# Shaping a nanobody against a replication initiation protein

The target is a replication initiation protein from Pseudomonadota, or possibly a single domain of it. The site combines a helical stretch carrying both hydrophobic and charged side chains, nearby loops, and a strand near the end of the chain.

Target sequence: DDLHFGVRIAGKERAILAKYIQFNQPHAMFWLGFDVDRIGAAIDWSDRNAPAPTLTITNPENGHAHLLYALKTSVRTAPNGKMKPLKYAAAVENALRKKLGADTGYSGLICKNPNHCHWKIAVWQ

Starting nanobody: QVQLVESGGGLVQPGGSLRLSCVASGFTSSELEILVMGWFRQAPGKEREGLSLIYINGDGSTSYSDSVKGRFTISRDNAKNTVYLQMNSLKPEDTAVYYCVAEVLINLRGGHYWGQGTQVTVSS

Computed backbone of the complex, before any changes:
């Protein structure tokens, strides 16, 4: 099933209402996503010498956030994809995760839906 | 110019209380909207950590870190761009420089501003 548009259980209008969505396509990476489980996650990335995220999506109840970074060029993630771009993307992802102090257990498959009214959104880029 | 100024820090004994204030000025442009205000702190040798946030644009939701939940209370003066942090049951571990922060939109783009900080020292 393709989860990158939010759901396989509802139509497009219901997918907009879903609290969590898949933010990359199944075979291509357009975004690097990070889960920062500390209050002020949407703010303190600059203290850590991290680049500004493209988008921050914050839970107002606890201040935890997903930080999304748009890639200029997508990276093929299918099993037959090219290894060199995949290794480069993984290295960038690992370095940025360390800079942000982001959750190492985060899969990077699902993020908070920026269109859902529960979350607080900031576009930095 | 946009400016955040903290006050209310000082020396207090364990178990005591302090109330910090943060006054925001220069936030008068129609193109600038304050979304969130709140408090961070930084102890010597540590990274700056978030303590509490209050959502100015919206329903006034508040959030707290686990380390201060139940002891600290964030509040806002609706007539002013001022937020407060009431700190009760202070512990030596709360010793730090406390910073006010504001997250804003400027022409629909995110930005944030920090205050200069105010020292809080909890010692017997």
């Amino acid at each position: 099933d393709d989860l990158h548009f939010g759901v396989r259980i509802a139509g497009k209008e219901r997918a907009i209402l879903a609290k969590y969505i898949q933010f990359n396509q199944p075979h291509a990476m357009f975004w690097l996503g990070f889960d920062v489980d500390r209050i002020g996650a949407a703010i303190d990335w600059s203290d850590r010498n991290a680049p500004a995220p493209t988008l921050t999506i914050t839970n107002p109840e606890n201040g935890h956030a997903h930080l999304l970074y748009a890639l200029k060029t997508s990276v093929r993630t299918a099993p037959n994809g090219k290894m060199k771009p995949l290794k480069y993307a993984a290295a960038v992802e690992n370095a940025l995760r360390k800079k942000l102090g982001a959750d190492t257990g985060y899969s990077g498959l699902i993020c908070k839906n920026p269109n859902h009214c529960h979350w607080k959104i900031a576009v930095w880029q | 110019q946009v400016q955040l100024v903290e006050s209310g820090g000082g020396l207090v004994q364990p178990g005591g209380s302090l109330r910090l204030s943060c006054v925001a000025s220069g936030f008068t442009s129609s193109e600038l909207e304050i979304l969130v205000m709140g408090w961070f702190r930084q102890a010597p040798g540590k990274e700056r950590e978030g303590l509490s946030l209050i959502y100015i644009n919206g329903d006034g939701s508040t959030s707290y870190s686990d380390s201060v939940k139940g002891r600290f209370t964030i509040s806002r003066d609706n007539a002013k761009n001022t937020v407060y942090l009431q700190m009760n049951s202070l512990k030596p571990e709360d010793t730090a420089v406390y910073y006010c922060v504001a997250e804003v939109l400027i022409n629909l783009r995110g930005g944030h501003y920090w205050g200069q900080g105010t020292q809080v020292t909890v010692s017997s």

Every structure and every judgment of binding here comes from computation, not experiment. Residues are numbered sequentially along each chain, without an antibody numbering scheme.

In the starting model, the binder's third complementarity-determining region (CDR3) lies against target Ile43, Trp45, Ser46 and the stretch from Val123 to Gln125. CDR2 meets target Ile39, Pro60 and Lys120, while the framework adds packing and salt bridges around the helix. Each variant is built on the best design so far, called the reference, and compared with it.

## Gly111Lys

What happens when a CDR3 glycine gains a long, positively charged side chain? With Gly111Lys, predicted affinity is higher, and the variant becomes the reference.

Glycine only grazes target Trp124, and lysine does no more, while binder His112 loses its hydrogen bond to target Ser46. The contacts therefore do not explain the gain. Glycine allows unusual backbone freedom, so replacing it may steady the loop.

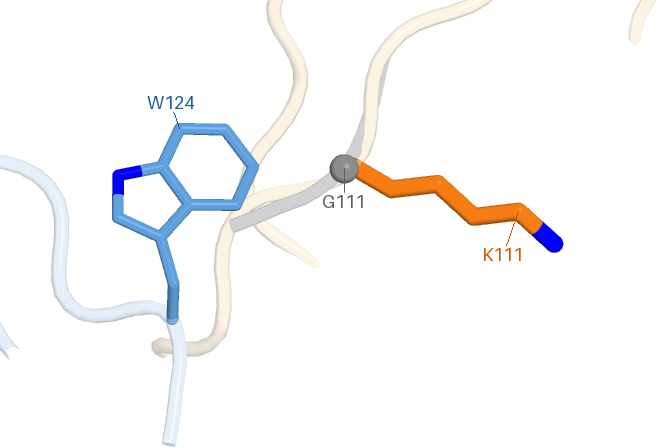
Gly111Lys beside target Trp124, with the old residue in gray, the new side chain in orange and the target in blue. Dashes in these pictures mark polar contacts in a single prediction; the discussion ignores those that don't recur across predictions.

## Leu105Ala

Does shortening a leucine elsewhere in CDR3 matter? Leu105Ala scores below the reference, so leucine stays.

Neither residue keeps a steady contact with the target. Leucine might help support the loop's shape, but the interface itself offers no explanation.

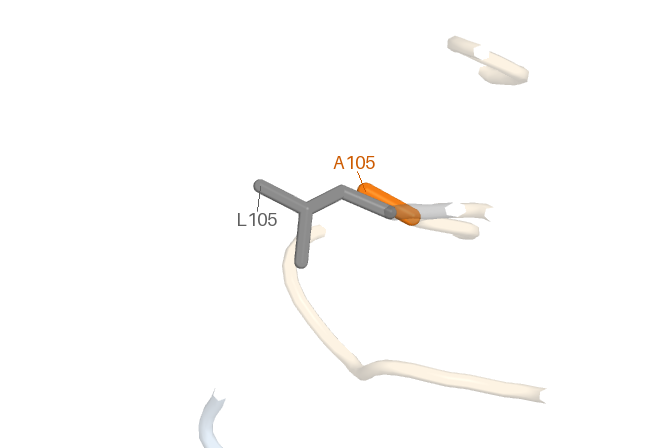
Leu105Ala, with no target residue near enough to be drawn.

## Tyr55Glu

Can an acidic side chain replace a tyrosine in CDR2? Tyr55Glu is a far poorer predicted binder and is discarded.

Tyrosine rests against target Pro60 and Lys120, whereas the variant cannot be placed reliably on the target. Glutamate might look like a natural partner for that lysine, but a charged group is costly to remove from water unless it is well paired. That cost, on top of losing the ring, may be responsible.

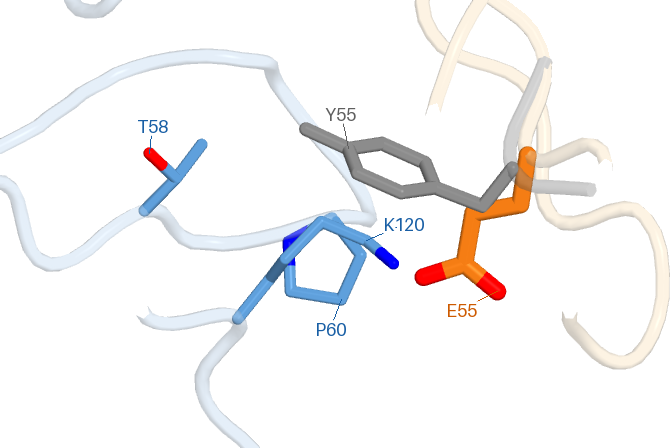
Tyr55Glu with target Thr58, Pro60 and Lys120.

## Gly110Ala

What does one added methyl group do at CDR3 position 110? The modelled interaction gets stronger with Gly110Ala, which joins Lys111 in the reference.

Glycine makes a backbone-to-backbone hydrogen bond with target Val123. Alanine preserves it and also nestles against target Ala122 and Trp124. Nearby, binder Arg109 gains packing against target Val123, and binder His112 recovers its hydrogen bond to target Ser46. The methyl group plausibly fills a small space while letting the two backbones stay close.

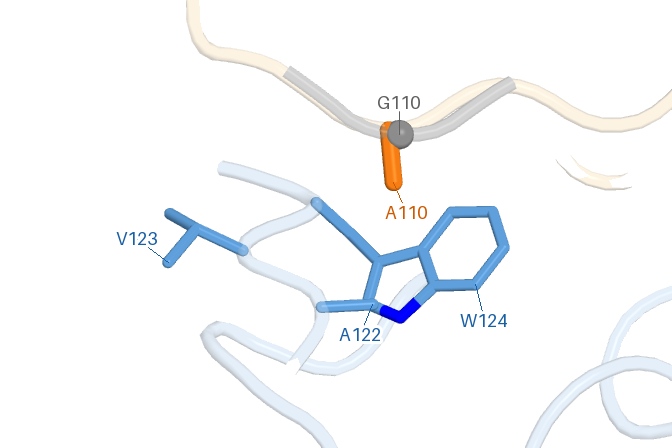
Gly110Ala with target Ala122, Val123 and Trp124.

## Ala110Met

How does the same position respond to a longer hydrophobic side chain? Predicted affinity is lower with Ala110Met, and alanine is retained.

Methionine still lies against target Trp124, but the contact with target Ala122 and the backbone hydrogen bond to target Val123 disappear. Binder Arg109 also stops packing against target Val123 and Gln125. The extra bulk probably pushes this part of CDR3 away from the strand.

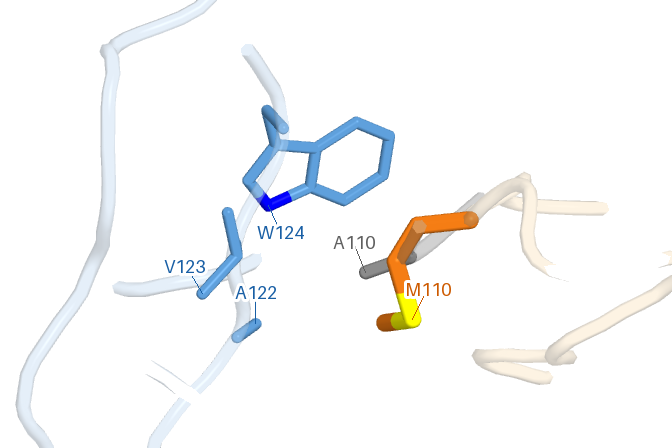
Ala110Met with target Ala122, Val123 and Trp124.

## His112Pro

What follows when proline takes the place of a hydrogen-bonding histidine in CDR3? His112Pro is a better predicted binder, and the reference now carries Gly110Ala/Gly111Lys/His112Pro.

Histidine sits against target Ile43, Trp45 and Trp124 and hydrogen-bonds to target Ser46. Proline packs against all of these. Binder Trp114, in the framework, takes over hydrogen bonding to that serine and trades its contact with target Ile43 for one with target Asp47. Proline's compact, nonpolar ring may suit this largely hydrophobic patch while also restraining the binder's backbone.

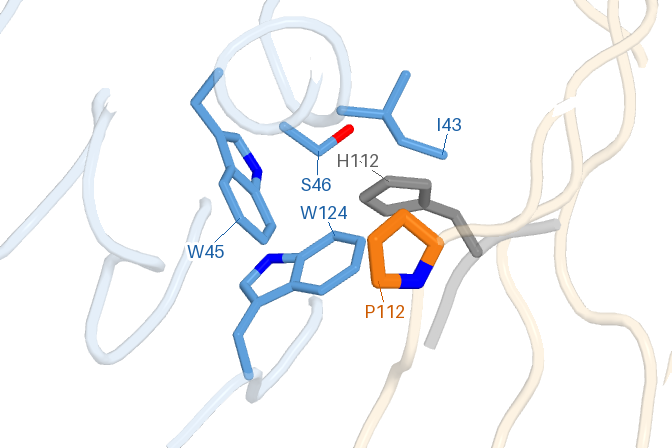
His112Pro with target Ile43, Trp45, Ser46 and Trp124.

## Glu103Tyr

How does an aromatic ring fare in place of the glutamate in CDR3? Glu103Tyr scores far below the reference and is dropped.

In the reference, glutamate lies against target Trp124. With tyrosine, no dependable arrangement of the complex emerges, so there are no new contacts to interpret. Crowding by the ring and loss of the acidic group are both possible causes.

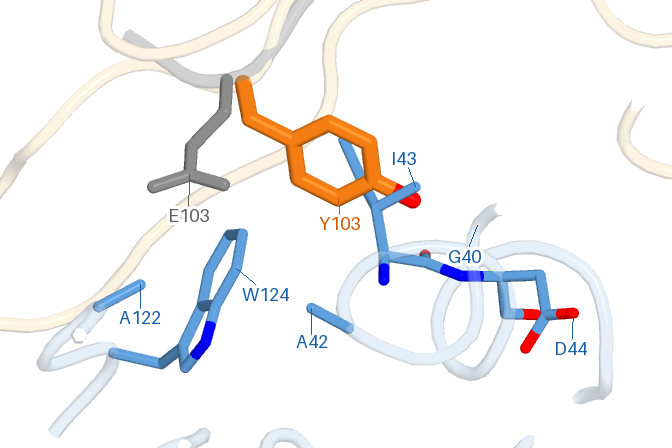
Glu103Tyr laid onto the reference's pose, with target Gly40, Ala42, Ile43, Asp44, Ala122 and Trp124.

## Glu103Leu

What about leucine, which is nonpolar and closer to glutamate in size? The modelled interaction gets much weaker with Glu103Leu, so glutamate remains.

Leucine maintains the contact with target Trp124, yet packing is lost elsewhere. Binder Phe40 and Pro112 both lose target Ile43, and binder Ser65 loses target Ile39. Bulk alone now seems an unlikely explanation, and glutamate may instead help set how the whole binding face sits.

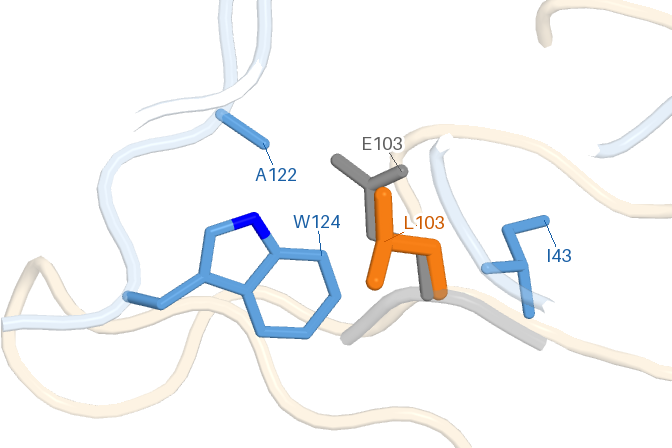
Glu103Leu with target Ile43, Ala122 and Trp124.

## Ala110Gly

With binder Pro112 in place, what does returning position 110 to glycine do? Ala110Gly scores about level with the reference, which keeps its alanine.

The backbone hydrogen bond to target Val123 survives, while the packing against target Trp124 goes. The methyl group that helped earlier thus seems dispensable here, perhaps because proline now steadies the loop. A mutation's value can depend on its neighbours.

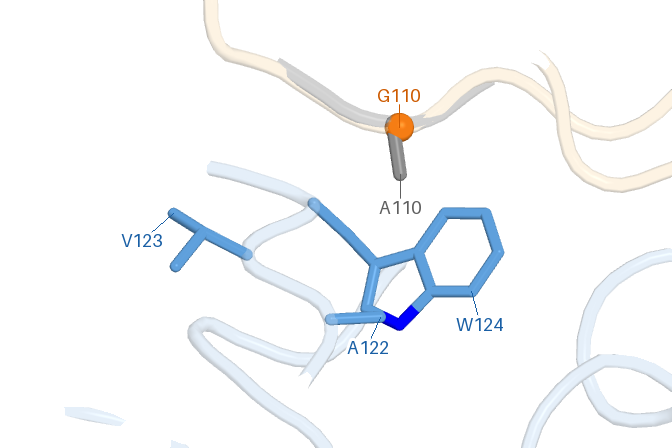
Ala110Gly with target Ala122, Val123 and Trp124.

## Leu105Ala alongside Ala110 and Pro112

How does trimming binder Leu105 play out in the present CDR3? This time Leu105Ala leaves predicted affinity about the same, and it is not adopted.

As before, neither side chain has a lasting contact with the target. The earlier penalty is absent now that the binder carries Ala110 and Pro112, although this comparison cannot tell which of them makes the difference.

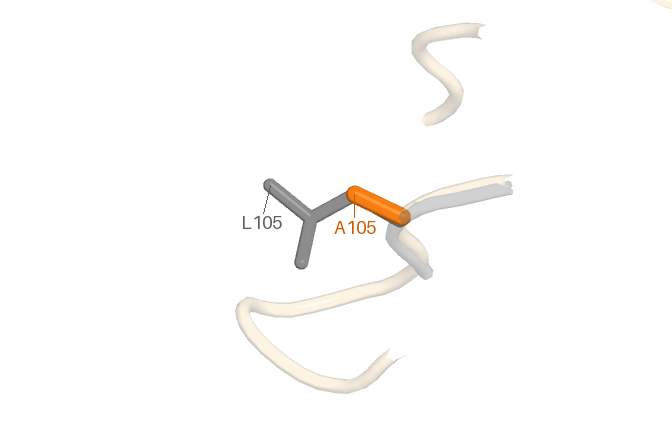
Leu105Ala, with no target residue within drawing range.

## Val104Leu

What does a slightly larger hydrophobic residue do next door in CDR3? Val104Leu is neither a better nor a poorer predicted binder, and valine stays.

Neither valine nor leucine engages the target consistently. Binder Arg109 loses its hydrogen bond to the backbone of target Gln125, which suggests that this bond at the chain's end contributes little.

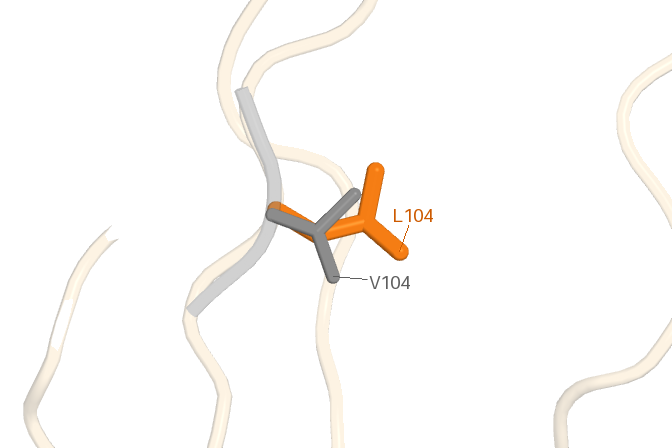
Val104Leu, with no target residue close enough to appear.

## Tyr55Asn

Can a small, neutral, polar residue stand in for the CDR2 tyrosine? The modelled interaction is about as strong with Tyr55Asn, and the reference keeps tyrosine.

Asparagine gives up the ring's contact with target Pro60 and only brushes target Lys120. That lysine, however, gains packing from binder Val36 and a salt bridge with binder Glu103, which may compensate. Since the ring can be spared, the large loss with Tyr55Glu more likely reflects glutamate itself, perhaps its charge.

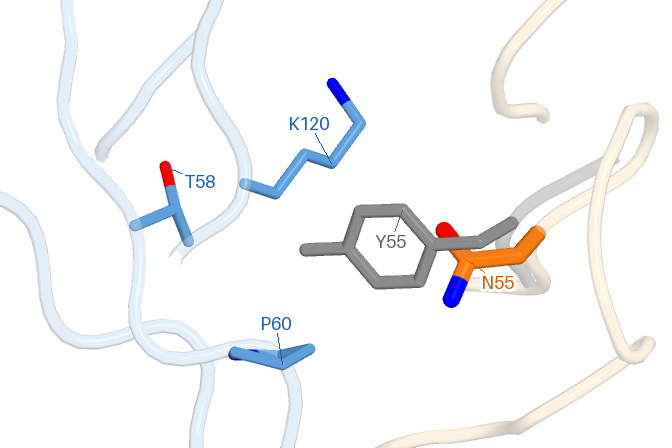
Tyr55Asn with target Thr58, Pro60 and Lys120.

## Glu103Lys

What does reversing the charge at binder position 103 do? Predicted affinity is far lower with Glu103Lys, and the variant is set aside.

Lysine retains the contact with target Trp124 and adds one with target Ala122, but the salt bridge between binder Glu47 and target Arg48 is lost. Aromatic, aliphatic and basic replacements have now all fared badly. Each removes the carboxylate, so that group probably matters, even though its packing in the reference does not reveal why.

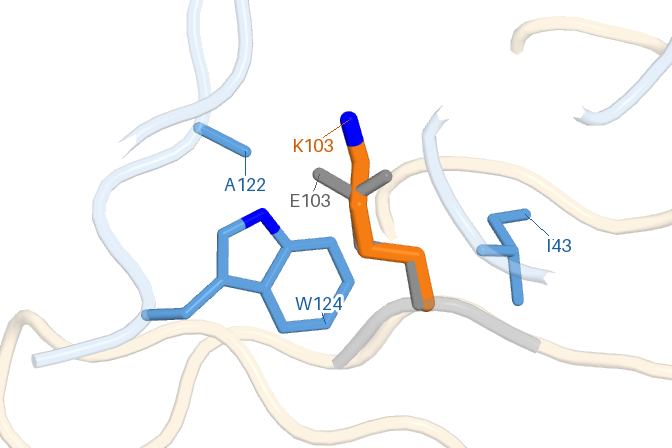
Glu103Lys with target Ile43, Ala122 and Trp124.

## Pro112Asn

How does a polar amide compare with proline at CDR3 position 112? Pro112Asn is a much poorer predicted binder, so proline is kept.

Asparagine hydrogen-bonds to the backbone of target Ile43 and still touches that residue and target Trp124, but it no longer covers target Trp45 or Ser46. Binder Trp114 shifts from target Asp47 back to target Ile43. The new hydrogen bond apparently cannot make up for proline's broader packing and rigidity.

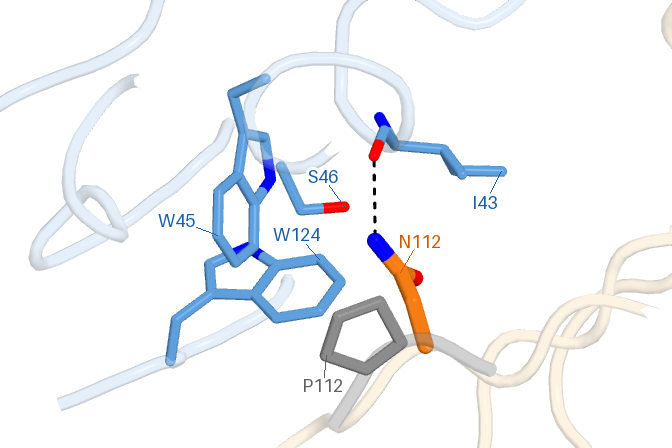
Pro112Asn with target Ile43, Trp45, Ser46 and Trp124.

## Glu33Ser

Does removing a negative charge from CDR1 change anything? Glu33Ser scores about the same as the reference and is not carried forward.

Neither glutamate nor serine holds a contact with the target, consistent with a position that lies outside the working interface.

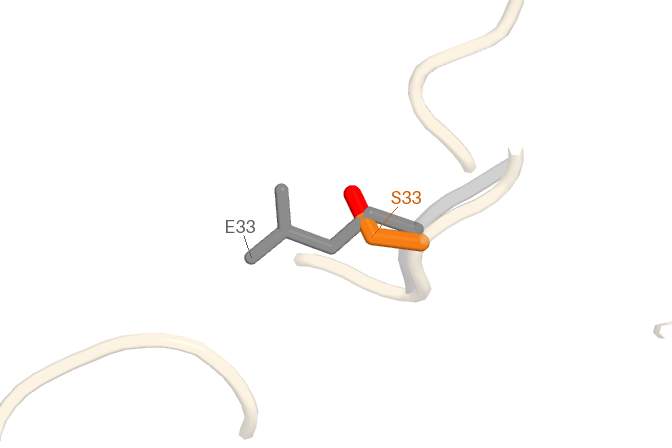
Glu33Ser, with no target residue near enough to be shown.

## Lys111Glu

Does the sign of the charge at CDR3 position 111 matter? Predicted affinity is essentially unchanged with Lys111Glu, and lysine stays.

Both side chains merely skim target Trp124. Binder Ser65 loses its contact with target Ile39, and binder Arg109 its hydrogen bond to the backbone of target Gln125, at no evident cost. The earlier gain from Gly111Lys therefore probably owes more to replacing glycine than to adding a positive charge.

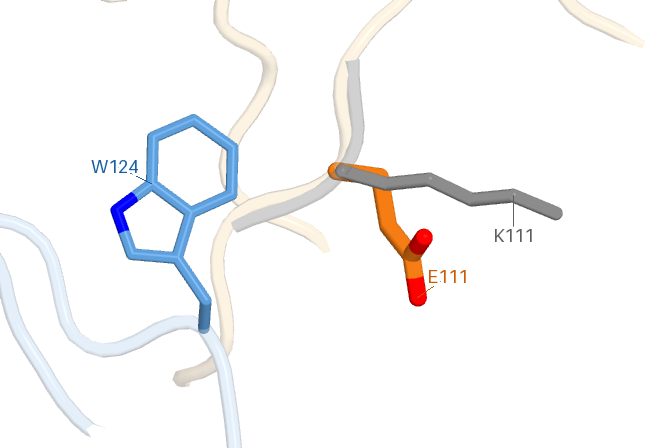
Lys111Glu beside target Trp124.

## Gly110Ala/Gly111Lys/His112Pro

The best design overall carries these three adjacent CDR3 mutations. It scores far above the starting nanobody, and its interface is predicted with moderate confidence.

Final sequence: QVQLVESGGGLVQPGGSLRLSCVASGFTSSELEILVMGWFRQAPGKEREGLSLIYINGDGSTSYSDSVKGRFTISRDNAKNTVYLQMNSLKPEDTAVYYCVAEVLINLRAKPYWGQGTQVTVSS

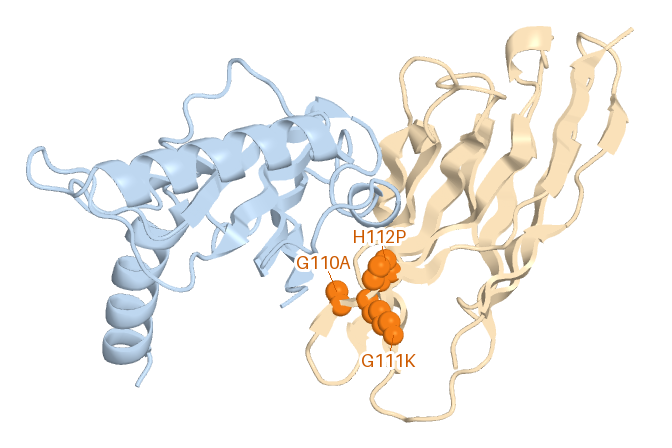
The whole final complex, with the target in pale blue, the binder in pale orange and the side chains of Gly110Ala/Gly111Lys/His112Pro as orange spheres.

## What this target wants from a binder

The predictions favor a CDR3 that fits closely over target Ile43, Trp45, Ser46 and Trp124. Proline does best of the residues tried at binder position 112, with binder Trp114 alongside to hydrogen-bond to target Ser46. Binder position 110 should be small, alanine or, with that proline present, glycine, so that its backbone can pair with target Val123. Binder position 111 seems to prefer having a side chain, and accepts either charge. At binder position 103, glutamate is strongly favored over every replacement tried.

Around this core, the final model pairs binder Glu47 with target Arg48 and binder Arg48 with target Asp47. Binder Phe40 and Val101 cover target Ile43, binder Leu53 meets target Ile39, and binder Arg109 lies along target Val123 and Gln125, although no variant tests these positions. Near target Lys120, binder position 55 accepts neutral tyrosine or asparagine.

In the binder, the predictions argue against glutamate at 55, a long side chain such as methionine at 110, asparagine at 112, and giving up the glutamate at 103.